# Designing a minibinder for GP20

The site on minor structural protein GP20, from Microbacteriaceae, poses a mixed chemical problem: it combines a lysine-bearing helix, a largely nonpolar helix and a loop. A binder has to cover greasy surface while accommodating charged and polar groups nearby. All structures and binding effects here are computed, and none was measured.

Target: MTKTTAASVEKTLRSSLEGFKARAAAAKEEHKTLRKAITDDLMKSDLAKDGDYTALNDATRAKLASIRSEQDTFIKGLHDKVEGELRGAQPTDANSILLRRDASDRVRKITDKQEAMEVLQDALANGDTTLAHAVGTRARNTGMGTVADAYRDAFPDTANSAAALATIDNLTNDGAYNLANQITYSAPNL

Starting binder: SAKEEFIEIVVELFEEALESNFDVEVSEEELREFYEILEDFYDGDDPNQEEVLKRLKKFFLKIARDFDINEDDMLKLFRAFEPYLRQHVRRNR

A model of the two together, with the target as the first chain:
Amino acid sequence: MTKTTAASVEKTLRSSLEGFKARAAAAKEEHKTLRKAITDDLMKSDLAKDGDYTALNDATRAKLASIRSEQDTFIKGLHDKVEGELRGAQPTDANSILLRRDASDRVRKITDKQEAMEVLQDALANGDTTLAHAVGTRARNTGMGTVADAYRDAFPDTANSAAALATIDNLTNDGAYNLANQITYSAPNL
Amino acid sequence: SAKEEFIEIVVELFEEALESNFDVEVSEEELREFYEILEDFYDGDDPNQEEVLKRLKKFFLKIARDFDINEDDMLKLFRAFEPYLRQHVRRNR
């Protein structure tokens, strides 16, 4: 059983995104070569060349859009995989959903770190994994560091999956990443 | 530093965009000018940063003139950079 980690996600993202970028760069290099061939064709009128440029530009835009779509699908697939690993241990029957909602409502009111730790420890001792997940997730999301550490120690697979998911979300929300994508997938305009 | 890293990212992406989309390589002098504008942007307060964004737009258009790049295409590139630059300013306040 090989679960996705933050490190494995980072490696997979780096390798695959380098590949998508290389494919986009190759499409732009091909465009430059084909455009030069149109320009240098002594047997064509300027009007014929204008038509050829338009067709070439449209083809290059379509190719770049296709590669961008593959990248988006890849990232969504990785995100769905990690979400599935995070959620896959949680039953989905109606009773289990109601128990999780009740647990979430109970822990939403906790603002004190000591109270949160007592709730977590009591839940672990009683085998109440629904409540333990609720308070542990809240502790992680609200910055109760010692409680979040105790939760991670009790459920290391869940914490690893959550860290992996955060890695993907941090990338896709990154402004430099989004700017780089706009540049990578912009068609050459000559 | 956070400032140096910000500027290096923007400069690298600018160079990449000019190479890949316009087949242009700018000089060290032009890169130094760009770097100086970005330093003023990073260090500025709100009113100063708007003035520096106007300087940056003028710089992009100067590059377009110097390298015979279509001005509308260069403005599209500037508009791609502008949200990133503005987001970084908001986070540093």

Each mutant is compared with the parent, the best design so far. Changes always refer to binder residues.

## I9Y + E16Q + F81L

On the binder's first helix, I9 grazes target A176 and E16 forms a salt bridge with target K21. On its fourth, F81 packs against target L179 and I183. Does I9Y + E16Q + F81L leave binding unchanged?

Result: No, predicted binding falls sharply. Y9 and Q16 have no steady partner, and L81 keeps only target L179. Losing a charge pair and nonpolar coverage together probably explains the drop.

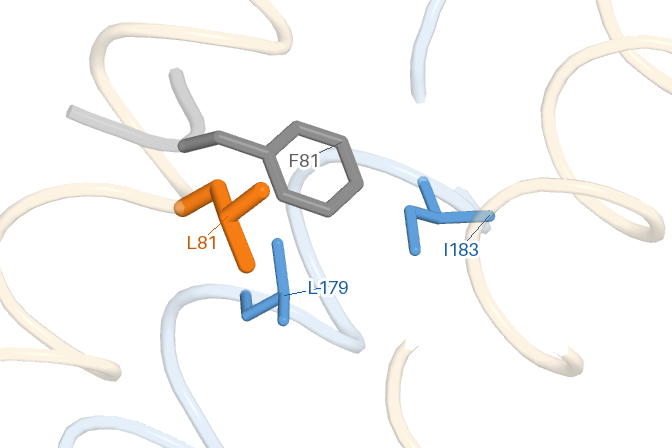
F81L beside target L179 and I183, with the old side chain gray, the new one orange and target residues blue. Here and below, any dashes link polar atoms that lie close in one sampled model; the text follows the consensus of the predictions, so the two can differ.

## L13V + A17S + Y84E

Binder L13 covers target L179, A180 and I183; binder A17 meets I183; and binder Y84 lies against target G175, A176 and L179. Is the interaction likely to be reinforced by L13V + A17S + Y84E?

Result: No, it is likely severely undermined. No reliable binding arrangement emerges. Smaller or more polar side chains plausibly suit this greasy patch poorly.

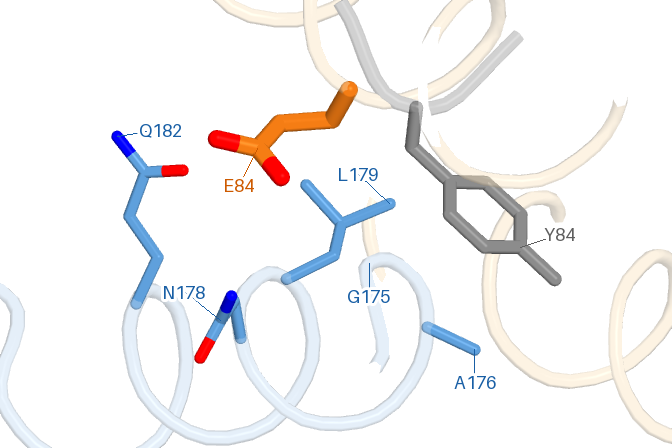
Y84E with target G175, A176, N178, L179 and Q182.

## L77P + F81G + Q87S

Flanking F81 on the fourth helix, binder L77 brushes target I183 and binder Q87 brushes target G175. Could L77P + F81G + Q87S weaken the interaction?

Result: Yes, it likely weakens it. G81 hardly reaches target L179, P77 only grazes target S186, and S87 has no lasting contact. Besides the lost ring, proline and glycine may destabilize the helix.

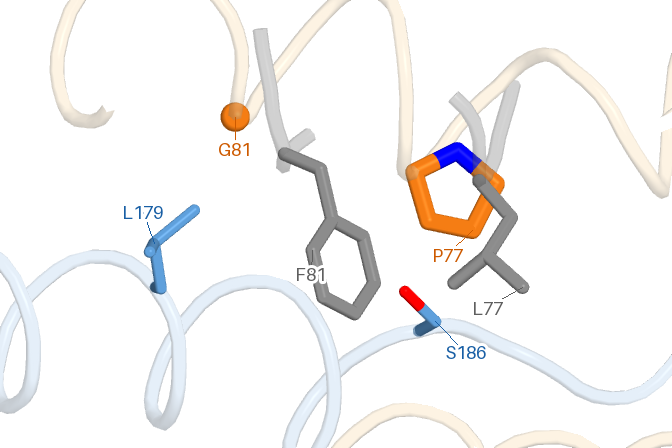
F81G and L77P near target L179 and S186, with the old binder laid onto the new pose.

## S20Q + F22Y + D43N

Binder S20 hydrogen-bonds to target K28, binder F22 skims target N189 and L190, and D43, on the second helix, has no steady target contact. Is S20Q + F22Y + D43N worth making?

Result: Probably, yes. A gain in binding is predicted, and this mutant becomes the parent. Q20 keeps the hydrogen bond and also packs against K28, while Y22 and N43 make little or no contact. Binder N21 gains a hydrogen bond to target S186 and packing on P188. These additions may explain the gain, though no change is tested alone.

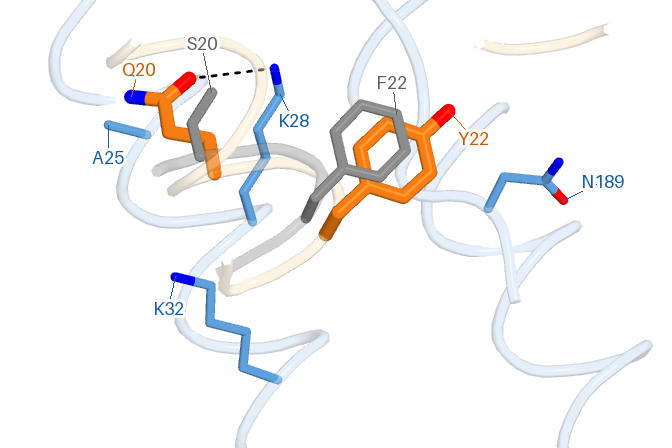
S20Q and F22Y with target A25, K28, K32 and N189.

## Q20K + N21Y + Y84H

Binder Q20 and N21 both hydrogen-bond to target K28, N21 also holds the loop, and Y84 covers the nonpolar helix. Does Q20K + N21Y + Y84H leave binding unchanged?

Result: No, predicted binding drops steeply, with no dependable pose. K20 may repel target K28, tyrosine may crowd the loop, and histidine offers less nonpolar surface.

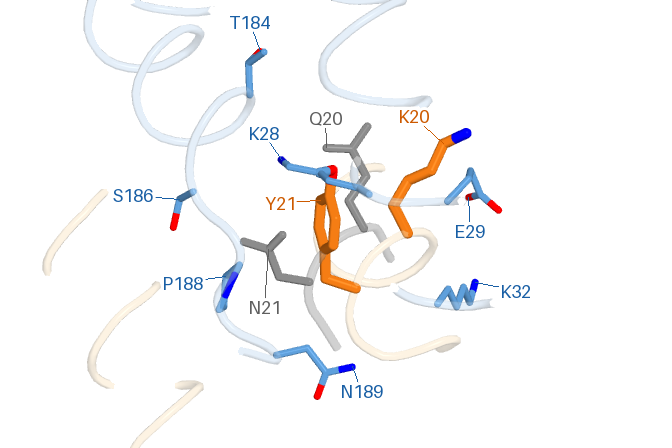
N21Y and Q20K with target K28, K32, S186 and P188.

## I9L + N21M + L77K

Binder I9 and L77 lightly touch target A176 and I183, respectively, while binder N21 links target K28 and S186. Is the interaction likely to be reinforced by I9L + N21M + L77K?

Result: No, it is likely badly undermined, and the binder cannot be placed with confidence. Methionine lacks asparagine's hydrogen-bonding amide, and K77 could bring charge against nonpolar surface.

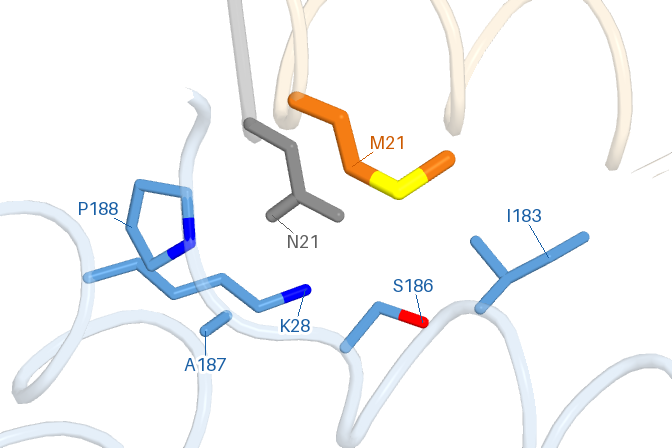
N21M with target K28, I183, S186, A187 and P188.

## E19D + A80T + Q87S

Binder E19 holds target K32 by a salt bridge and a backbone hydrogen bond, but lies near the like-charged target E29. Binder A80 grazes target L179 and Q182, and Q87 grazes target G175. Could E19D + A80T + Q87S weaken the interaction?

Result: Unlikely; it should strengthen it, and these changes join the parent. The shorter D19 keeps both links to K32 without the close approach to E29, plausibly easing repulsion. T80 packs on Q182 and S87 has no steady partner. Binder I9 settles onto target A176, although L13 loses target I183.

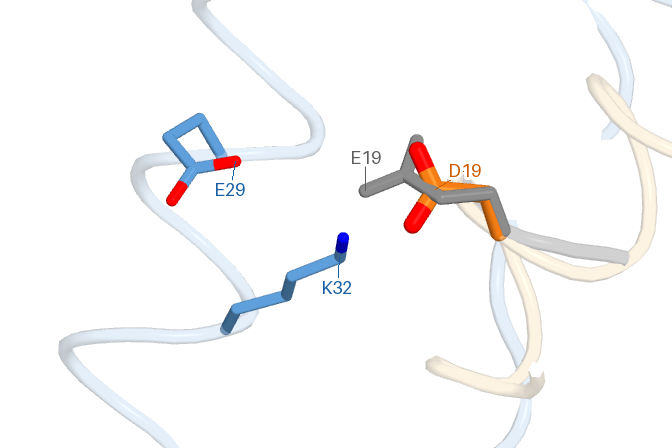
E19D with target E29 and K32.

## L13I + E16D + D23E

Binder L13 packs on target L179 and A180. Binder E16 pairs with target K21, and D23, in a binder loop, with target K32. Is L13I + E16D + D23E worth making?

Result: Probably not; binding is predicted to fall substantially. I13 adds target I183 and D16 keeps its salt bridge, but E23 leaves K32 and approaches target E29. Binder D19 loses K32 too. Acid length appears to matter beside this lysine.

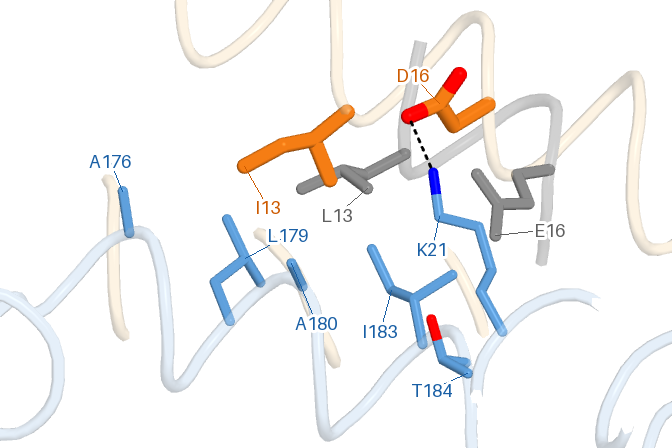
L13I and E16D with target K21, L179, A180 and I183.

## E16F + T80Q + Y84A

Binder E16 pairs with target K21, T80 rests on target Q182, and Y84 spans target G175, A176 and L179. Does E16F + T80Q + Y84A leave binding unchanged?

Result: No, modelled binding goes down heavily. F16 packs on target K21 and I183, Q80 makes only glancing contacts, and A84 loses A176. Binder D19 loses its salt bridge and Q20 its hydrogen bond. The new packing apparently cannot cover these losses.

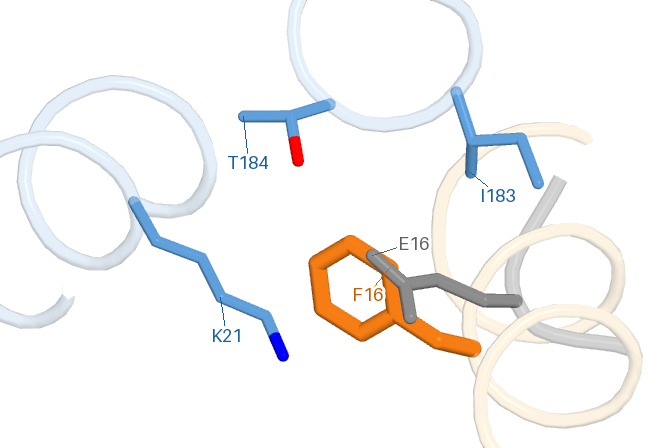
E16F with target K21, I183 and T184.

## D19E + L77F + Y84F

Binder D19 pairs with target K32, L77 skims target I183, and Y84 lies over target G175, A176 and L179. Is the interaction likely to be reinforced by D19E + L77F + Y84F?

Result: No, it is likely greatly undermined. F77 packs on I183 and F84 keeps the tyrosine's contacts, but E19 lacks the salt bridge and binder Q20 loses its hydrogen bond to target K28. Those losses may contribute, though the contacts hardly explain so large a fall.

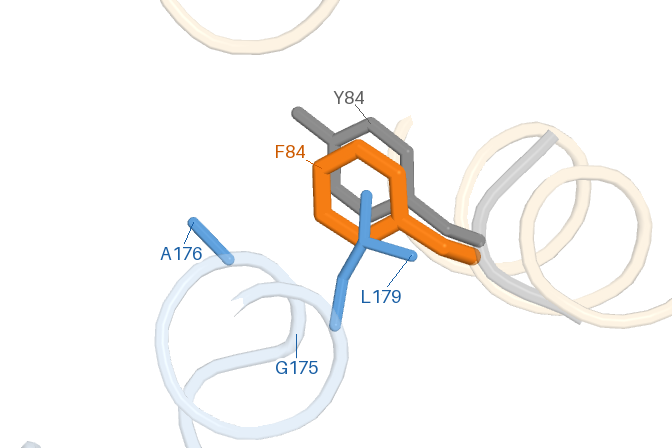
Y84F with target G175, A176 and L179.

## L13F + E16W + D19Y

Binder L13 sits on target L179 and A180, while binder E16 and D19 pair with target K21 and K32. Could L13F + E16W + D19Y weaken the interaction?

Result: Yes, it likely weakens it greatly. No trustworthy pose is found. The bulky rings remove both acids and may crowd the first helix's binding face.

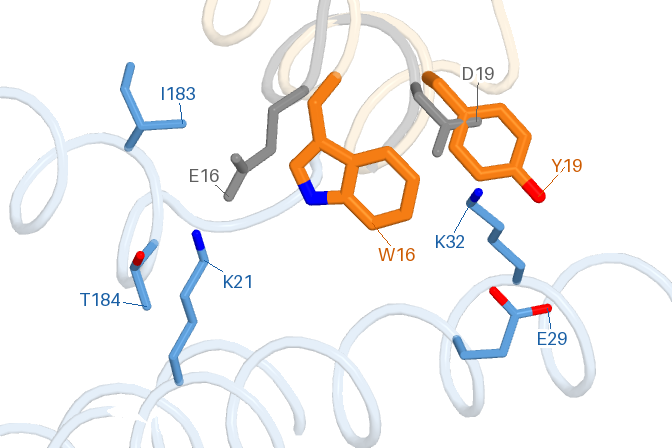
E16W and D19Y near target K21, E29 and K32, with the mutant laid onto the parent's pose.

## E16W + Q20M + F81V

Binder E16 and Q20 engage target K21 and K28, and binder F81 covers target L179 and I183. Is E16W + Q20M + F81V worth making?

Result: Probably not; a large fall in binding is predicted. The binder shifts, with W16 spreading over target K21, A25, K28, I183 and T184. M20 packs on A25, and V81 scarcely reaches L179. Broad contact seems a poor substitute for the lost polar bonds and ring.

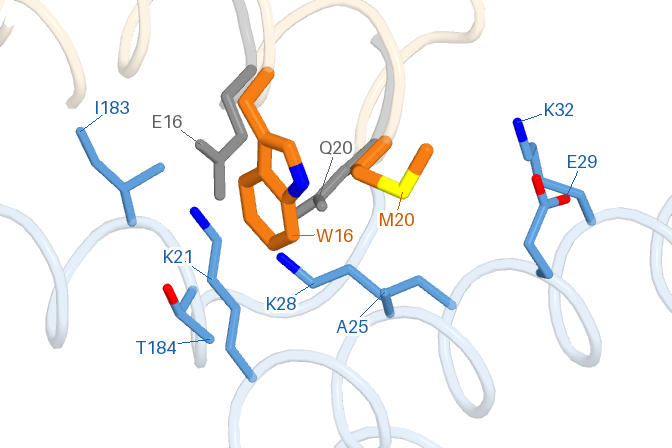
E16W and Q20M with target K21, A25, K28, I183 and T184.

## D23N + T80N + F81S

Binder D23 pairs with target K32, T80 meets target Q182, and F81 packs on target L179 and I183. Does D23N + T80N + F81S leave binding unchanged?

Result: No, computed binding goes far down. N80 keeps Q182, but N23 only brushes K32 and S81 only brushes L179. Removing both a charge and a ring is the likely cost.

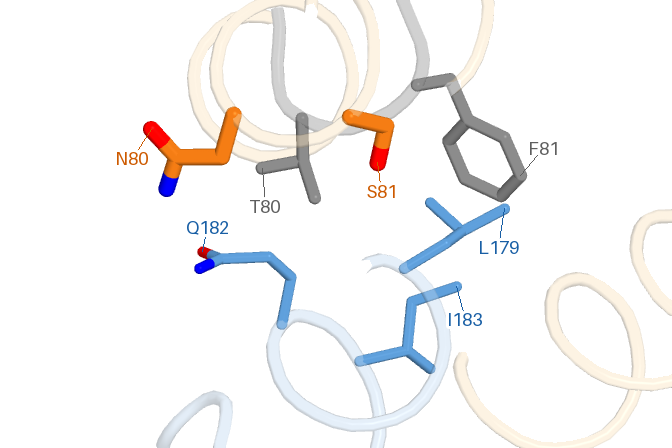
T80N and F81S with target L179, Q182 and I183.

## Q20E + D23W + F81Y

Binder Q20 hydrogen-bonds to target K28, D23 pairs with target K32, and F81 rests on target L179 and I183. Is the interaction likely to be reinforced by Q20E + D23W + F81Y?

Result: No, it is likely undermined. E20 forms a salt bridge with K28, Y81 keeps the ring's contacts, and W23 packs on target H31, K32 and R35. However, K32 loses its salt bridges to binder positions 19 and 23, and binder D73 loses its hydrogen bond to target N189, which probably outweighs the gains.

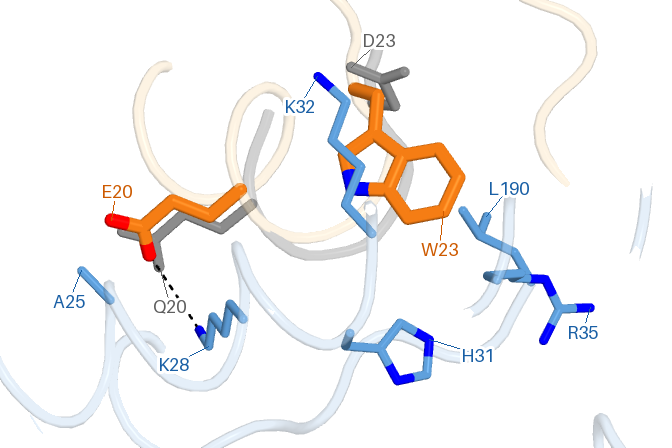
D23W and Q20E with target K28, H31, K32 and R35.

## D19E + N21I + D23L

Binder D19 and D23 share target K32, while binder N21 hydrogen-bonds to target K28 and S186. Could D19E + N21I + D23L weaken the interaction?

Result: Yes, it likely weakens it severely. E19 has no steady partner, and L23 moves to target P188 and L190. I21 packs on target I183 and S186 and makes a backbone hydrogen bond with N189. Abandoning K32 and the amide's hydrogen bonds probably costs more than these contacts return.

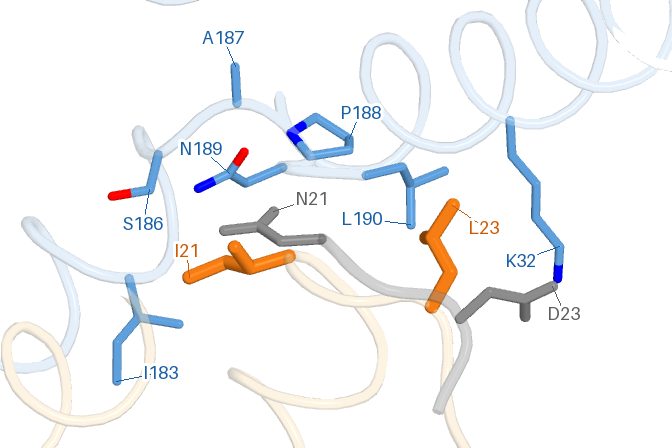
N21I and D23L with target K32, I183, S186, P188, N189 and L190.

## The final design

The best design carries E19D + S20Q + F22Y + D43N + A80T + Q87S. It is predicted to bind far better than the start, with a confidently modelled interface.

Final binder: SAKEEFIEIVVELFEEALDQNYDVEVSEEELREFYEILEDFYNGDDPNQEEVLKRLKKFFLKIARDFDINEDDMLKLFRTFEPYLRSHVRRNR

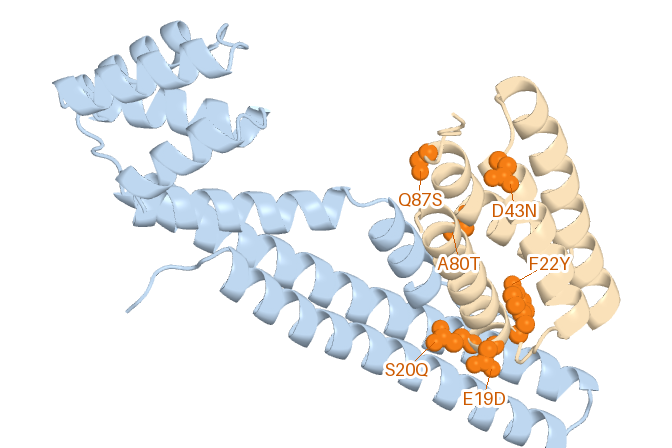
The whole final complex, with the target pale blue, the binder pale orange and side chains that differ from the start as orange spheres.

## What this target wants

The predictions favor nonpolar cover over target G175, A176, L179, A180 and I183, supplied by binder I9, L13, A17 and the rings of F81 and Y84. Binder T80 adds packing on target Q182.

For the lysines, they favor matched partners: binder E16 for target K21, the amides of Q20 and N21 for target K28, and the short acids D19 and D23 for target K32. Along the target's loop, binder N21 holds S186 and P188, Y22 packs on L190, and D73 hydrogen-bonds to N189.

They disfavor shrinking the rings, lengthening the acids near target E29, and trading the lysines' polar partners for greasy bulk. Because every mutant combines several changes, these position-by-position preferences remain inferences.